# Reviewing a minibinder against a putative NrdI-like protein

The surface covered by this binder combined two tryptophans and a loop leucine with several arginines and lysines, offering both nonpolar packing and partners for acidic side chains. It belonged to a putative NrdI-like protein from the Terrabacteria group, and the binder was a helical miniprotein of 84 residues. All structures and binding outcomes here were computed predictions, not laboratory measurements.

Target sequence: MLVVVYDSLTGLGKKFAKSLEMPSQSVWKKLEEPCILVSRNSGAGQIPWTTKRFIRKYRHLIKGFVINGNQKRYPRTFCGATDKIVEQYGLRHIRNIEGSGTEADRKAVKGFLGQLQTAESVHKSH

Starting binder: SELEEIEGYLSEEAREWGRKGFKNSEDYRDAINELVGLARADPDYARRYLKELKEEYDEVDDPKIRMMLRFSISILEVILRMMQ

The predicted pose of the binder on its target:
């Protein structure tokens, strides 16, 4: 069963994760299920240390990631952690969002989750 | 150095949480650098993060993770107090 893991600074990423209507848990908790990761920038577009620790420990369970950014506060480095996570860890980028996300953001991420669950069912059937 | 100064303001108990909570020096240094950087660049966001960390500490059972959280909370509290 897929879960949503969040690494949130001010609660906005947590709010987005919970809006996906799936089980969710913080980056601090032990992970036992495949997941998508909702993370954030650290400072001017760096990868948070908590996200680095999480990826190093659970890379094999992470099916994709979302980065929450603040374009108003960091217009030049909006979601700058995205490219670094792809380059350093090779994870599948799903979407960059702002704040707690929009309905379009939720639809896009739910679409990705649906694709993962369909693919998982086919593999298990074979 | 500035990191040594901040560590000097920590209680011995807080320093012990850092030593016991982190398995390697890379995570320890990364955590300190991020927390110091956040508090200095954006104290209001640091205070909001501090609140989030305290809430997480109330919900986590793993003793090692609790030590990491207590250490992180202690660092932020010290830095924010020093900047008053």
């Amino acid at each position: 069963m897929l879960v949503v893991v969040y690494d949130s600074l001010t609660g906005l990423g947590k709010k987005f994760a919970k809006s996906l209507e799936m089980p969710s848990q913080s980056v601090w908790k032990k992970l036992e299920e495949p997941c998508i990761l909702v993370s954030r920038n650290s400072g001017a577009g760096q990868i948070p240390w908590t996200t680095k620790r999480f990826i190093r420990k659970y890379r094999h369970l992470i099916k994709g990631f979302v980065i929450n950014g603040n374009q108003k506060r960091y217009p030049r480095t909006f979601c700058g952690a995205t490219d670094k996570i792809v380059e350093q860890y090779g994870l599948r980028h799903i979407r960059n969002i702002e704040g707690s996300g929009t309905e379009a953001d939720r639809k896009a991420v739910k679409g990705f989750l649906g694709q993962l669950q369909t693919a998982e069912s086919v593999h298990k059937s074979h | 150095s500035e990191l040594e100064e901040i560590e000097g303001y920590l209680s011995e108990e807080a320093r012990e949480w850092g030593r016991k909570g982190f398995k390697n020096s890379e995570d320890y240094r990364d955590a300190i650098n991020e927390l110091v950087g956040l508090a200095r660049a954006d104290p209001d966001y640091a205070r909001r993060y501090l609140k989030e960390l305290k809430e997480e500490y109330d919900e986590v059972d793993d003793p090692k993770i609790r030590m990491m959280l207590r250490f992180s909370i202690s660092i932020l509290e010290v830095i924010l107090r020093m900047m008053q």

In the starting complex, binder F22 and A31 lay against target W49, while binder L53, E56, I65, M68 and L69 gathered around target W28. On the binder's helix 3, D27 and E34 formed salt bridges with target R56 and R40, respectively. Each mutant was made from, and compared with, the best design so far, called the baseline.

## Around target W49

S72H was a large regression from the baseline in predicted binding. Binder S72, on helix 5, had only grazed target W49, and with histidine there the binder could not be placed reliably. The ring may have needed more room than was available, though no dependable structure showed this. Serine stayed.

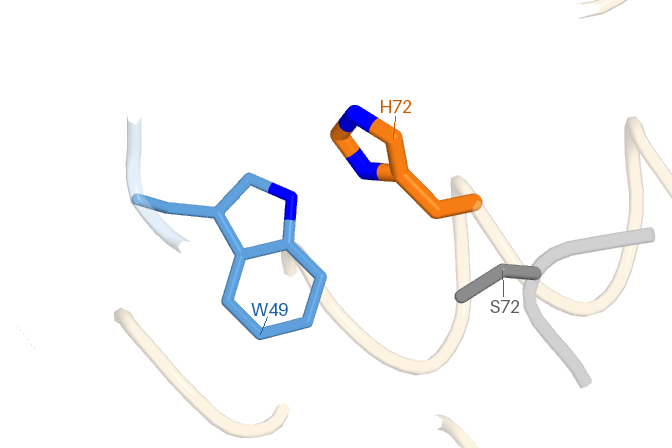
S72H beside target W49, with the old side chain in gray, the new one in orange and the target residue in blue. Each close-up shows one of several predicted models, with close polar atoms joined by dashes; a bond that most other predictions lack is treated as absent in the text.

Our model estimated that A31L greatly diminished binding. The methyl group of binder A31, on helix 3, had rested against target W49, whereas the leucine mutant had no trustworthy docked arrangement. Leucine is more hydrophobic, but its extra carbons probably did not fit so close to the indole ring.

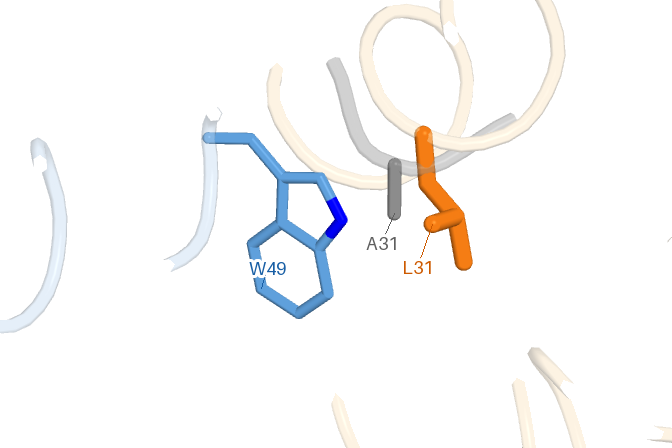
A31L on the binder, shown with target W49.

Introduced into the baseline, A31V produced a large predicted loss in binding. Again, alanine's contact with target W49 gave way to an uncertain placement. Valine adds only two methyl groups, but it branches next to the backbone and suits helices less well, so either crowding or helix destabilization could have contributed. Alanine was retained.

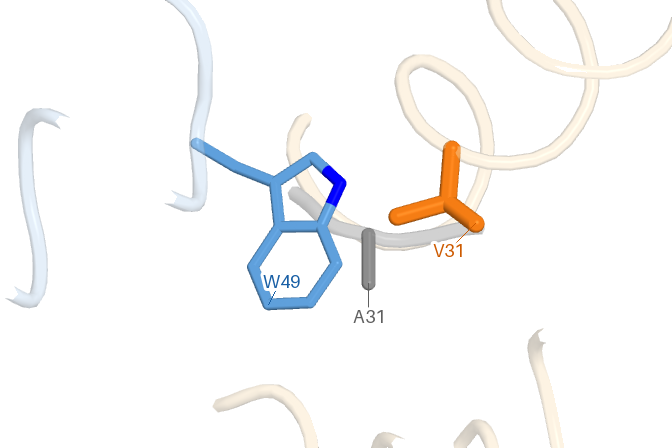
A31V on the binder, shown with target W49.

## The R40 region and the interface margins

For binding to the target, E34D was predicted to be detrimental. Binder E34 had formed a salt bridge with target R40, hydrogen-bonded to S42 and the W49 backbone, and touched S42, P48 and W49. With aspartate the binder docked differently, and D34 met target T10, L12 and R73 instead. The charge was the same, so a side chain one carbon shorter probably could not reach the original partners. Glutamate stayed.

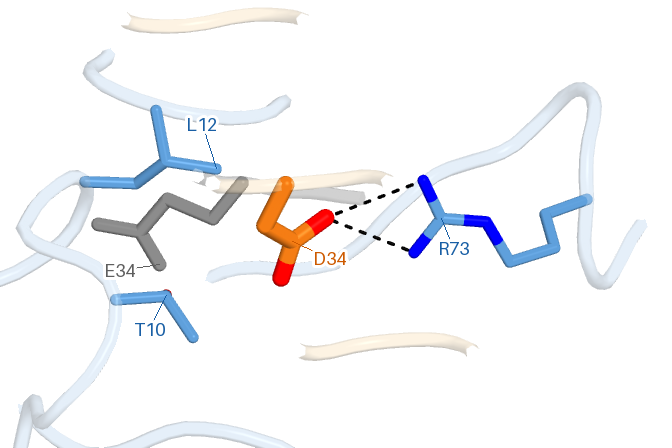
E34D with target T10, L12 and R73, the old binder superimposed on the new pose.

Per the model, Y45A/I65V boosted affinity, and it became the baseline. On helix 4, binder Y45 had touched target T10 and R73 and hydrogen-bonded to N70, while alanine made no lasting contact. On helix 5, valine preserved the contact of I65 with target W28.

Salt bridges appeared from binder E56 to target K29 and from binder D62 to target K57. Meanwhile, binder D42 lost its bridge to target R73, and binder E34 lost its contacts with target P48 and the W49 backbone. The smaller side chains may have let the binder settle toward the lysines, but neither replacement was tested alone.

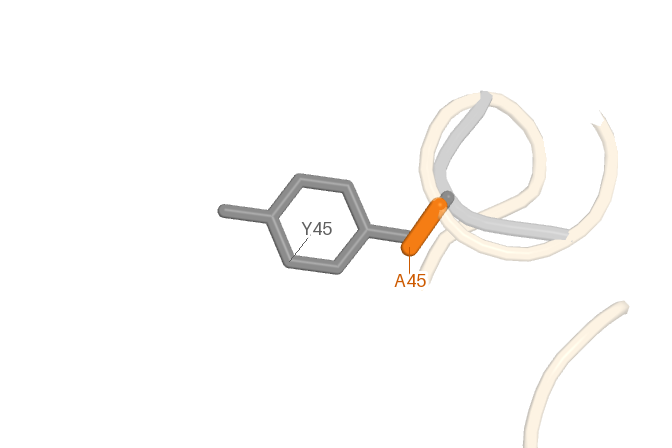
Y45A, with the old binder superimposed on the new pose and no target residue near enough to draw.

K64V left predicted binding about level with the baseline. Neither lysine nor valine at this helix 5 position made a persistent contact with the target, consistent with the lack of effect. The replacement was not carried forward.

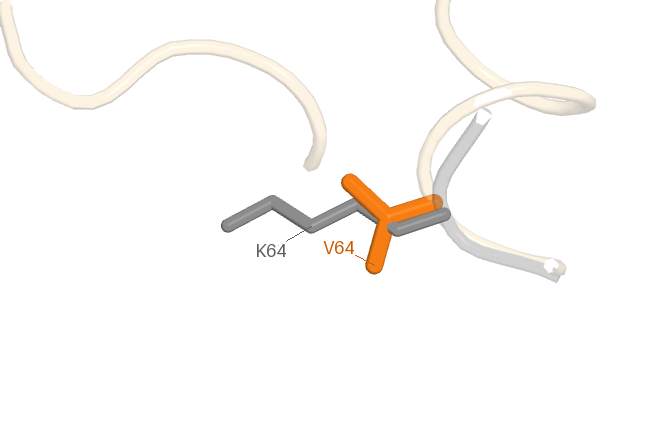
K64V, with no target residue near enough to draw.

## The nonpolar patches at target L9, W49 and W28

Our model estimated that L38M diminished binding. Binder L38, on helix 3, lay against target L9, and so did methionine, so the contacts alone did not explain the loss. The more flexible chain may have fitted less snugly. Leucine was kept.

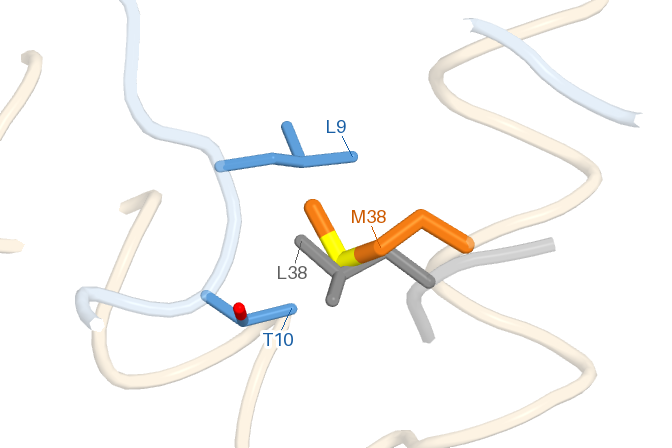
L38M on the binder, shown with target L9 and T10.

Introduced into the baseline, M68L produced a predicted gain in binding and was carried forward. By this stage binder M68, on helix 5, touched target W49 and R53. Leucine kept the W49 contact, and binder V60, in a loop, newly reached target W28. A compact, branched side chain may have seated this part of the binder better against the tryptophans.

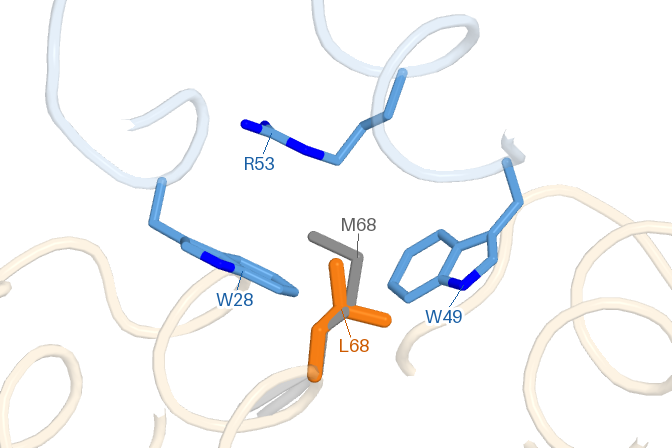
M68L on the binder, shown with target W28, W49 and R53.

For predicted binding, V65Y was strongly detrimental. Tyrosine kept valine's contact with target W28 and added R53, while binder L68 also reached W28. However, binder K64 now pressed against target R53, bringing positive charges together. The salt bridge from binder D27 to target R56 disappeared, as did packing of binder K23 and E59 against target R56 and K29, respectively. The large ring probably gained local contacts by displacing the surrounding interface. Valine stayed.

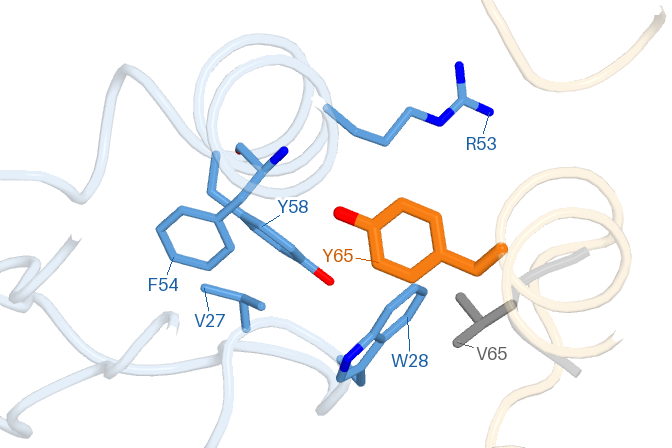
V65Y on the binder, shown with target V27, W28, R53, F54 and Y58.

## The basic edge at target K52 and R56

Per the model, D27I sharply lowered affinity. Binder D27 had touched target W49 and formed salt bridges with both K52 and R56. Isoleucine kept only the tryptophan contact, and binder K23 also lost touch with target R56. This positive patch apparently needed a carboxylate opposite it, and aspartate was retained.

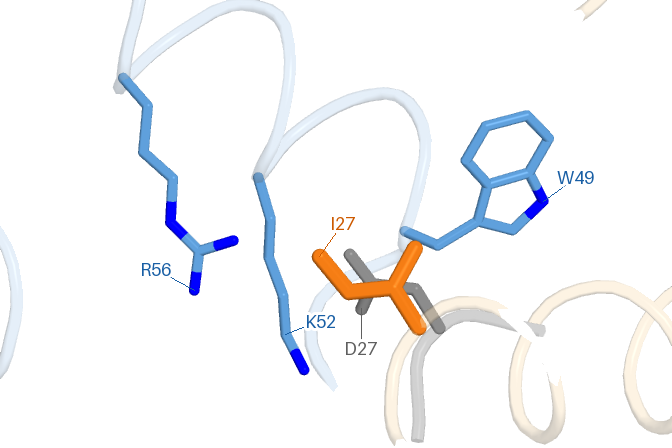
D27I on the binder, shown with target W49, K52 and R56.

K23I brought essentially no change from the baseline in predicted binding. Binder K23, in a loop, lay against target R56 despite their shared positive charge. Isoleucine preserved the contact and removed the charge, so any repulsion had probably cost little. It was not adopted.

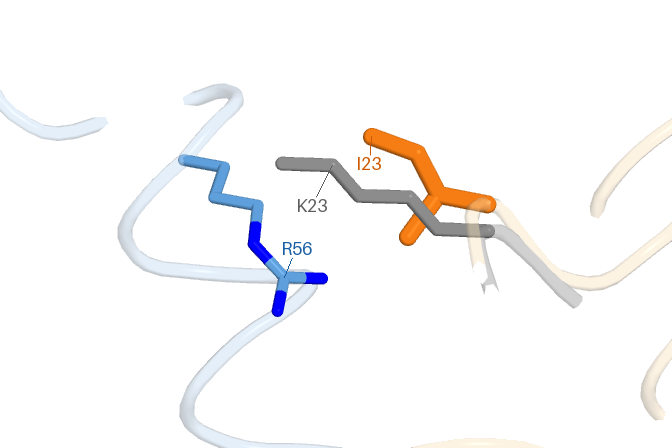
K23I on the binder, shown with target R56.

Our model estimated that K23R did not appreciably change binding. Arginine kept a positive charge near target R56 but lost lysine's packing against it, suggesting that this packing also mattered little. The baseline kept lysine.

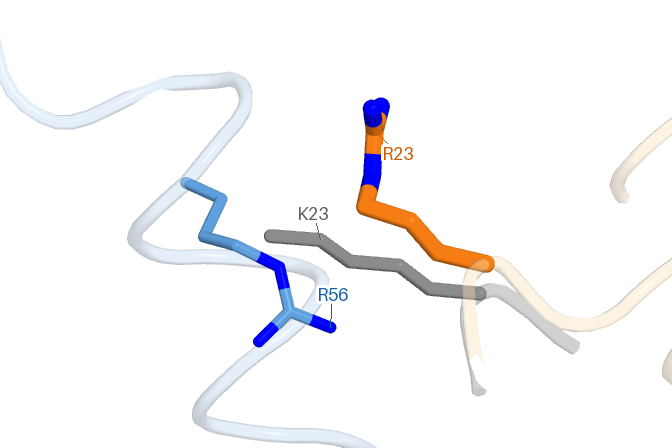
K23R on the binder, shown with target R56.

## Binder helix 4 and the face toward target W49

Introduced into the baseline, Y57L produced a predicted gain in binding and was adopted. Neither tyrosine nor leucine at this helix 4 position held a steady contact with the target, leaving the gain unexplained by contacts. Leucine favors helices and might have helped the binder hold its shape.

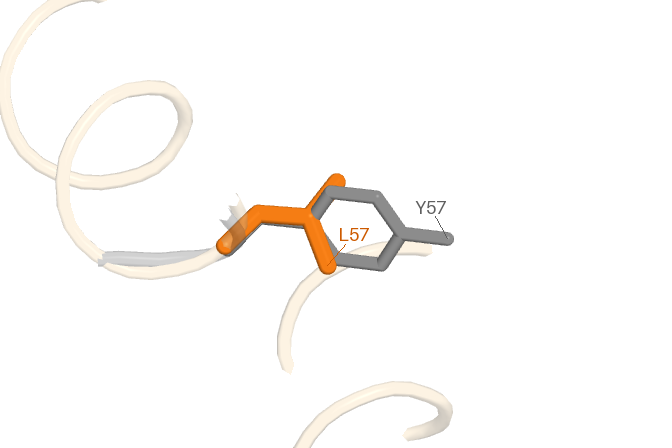
Y57L, with no target residue near enough to draw.

For binding to the target, A31I was predicted to be strongly detrimental. Isoleucine still touched target W49, as alanine had, but binder K23 lost contact with target R56 and binder E26 lost its salt bridge to target K52. The added bulk probably held helix 3 away from the basic edge. Together with the leucine and valine mutants, this pointed to a tight size limit, and alanine stayed.

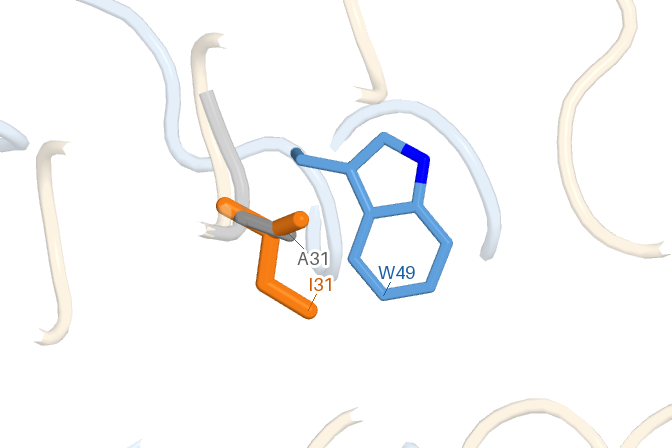
A31I on the binder, shown with target W49.

Per the model, E52P/L68W greatly lowered affinity. Binder E52 had only brushed target K14 in this baseline, while binder L68 lay against target W49 and R53. The mutant could not be docked with confidence and was dropped. Proline could have disrupted helix 4 and tryptophan could have overfilled the interface, but their effects could not be separated.

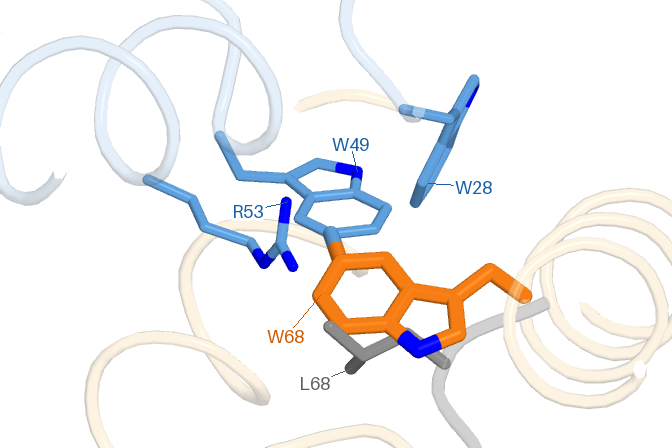
L68W on the binder, shown with target W28, W49 and R53.

## The arginines at target positions 56 and 40

K23Y was about equal to the baseline in predicted binding and was not kept. Tyrosine rested against target R56, as lysine had. With basic, aliphatic and aromatic side chains all faring alike, this loop position appeared tolerant.

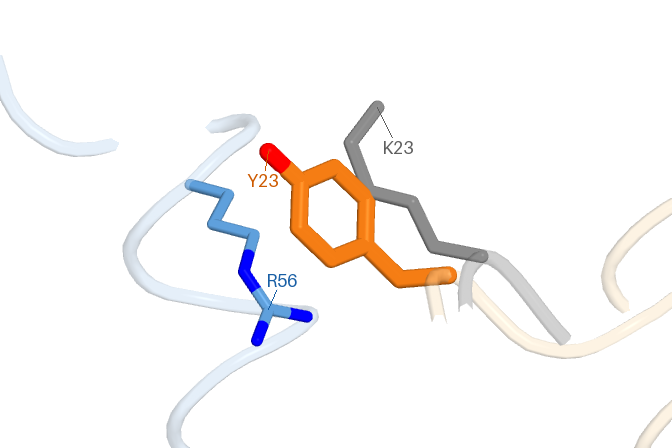
K23Y on the binder, shown with target R56.

Our model estimated that E34N diminished binding. Asparagine preserved glutamate's contact with target L9 and its hydrogen bond to S42, but the salt bridge to R40 became a hydrogen bond. Binder D30 gained hydrogen bonds to target S42 and the W49 backbone, while binder E26 and D30 lost their bridges to target K52 and binder V60 left target W28. The new hydrogen bonds apparently did not make up for these losses, and glutamate stayed.

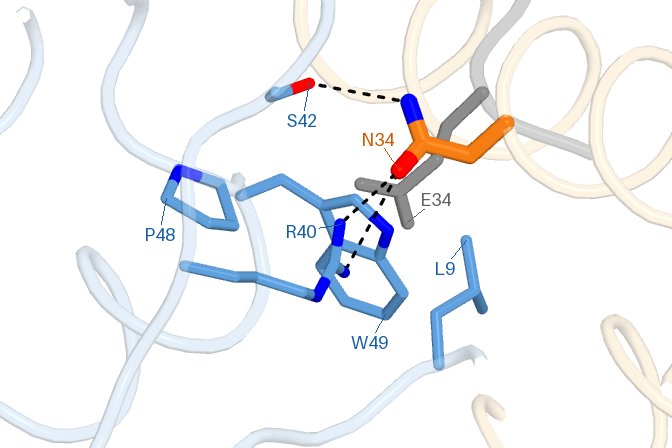
E34N on the binder, shown with target L9, R40, S42, P48 and W49.

## The whole interface

The best design carried Y45A/Y57L/I65V/M68L. Its predicted binding was far better than that of the starting binder, and its interface was modelled with confidence.

Final binder: SELEEIEGYLSEEAREWGRKGFKNSEDYRDAINELVGLARADPDAARRYLKELKEELDEVDDPKVRMLLRFSISILEVILRMMQ

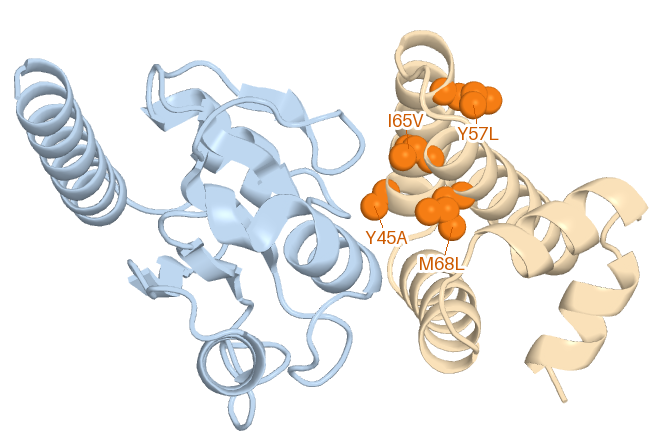
The final complex, with the target in pale blue, the binder in pale orange and side chains that differ from the start as orange spheres.

The predictions favored compact nonpolar side chains against the target's hydrophobic patches. Target W49 was covered by binder F22, D27, A31 and L68, with alanine preferred at 31 and leucine over methionine at 68. Target W28 was surrounded by binder L53, E56, V60, V65 and L69, and target L9 met binder E34, L38 and Y49. Away from direct contact, leucine was favored at binder position 57, while alanine at 45 was supported only together with valine at 65.

Around these patches, the predictions favored acidic residues facing the target's positive charges. The clearest cases were binder D27, opposite target K52 and R56, and binder E34, which seemed to need both its length and its charge to engage target R40. Binder E26, D30, E56, E59 and D62 supplied further salt bridges but were never varied. The replacements tried at binder positions 23 and 64 made little difference.

The predictions argued against extra bulk at binder positions 31, 65 and 72, methionine at 38, removal of the charge at 27 or 34, shortening E34, and proline at 52 combined with tryptophan at 68. Overall, they favored a binder that lay close against both tryptophans, with carboxylates in reach of the neighboring lysines and arginines.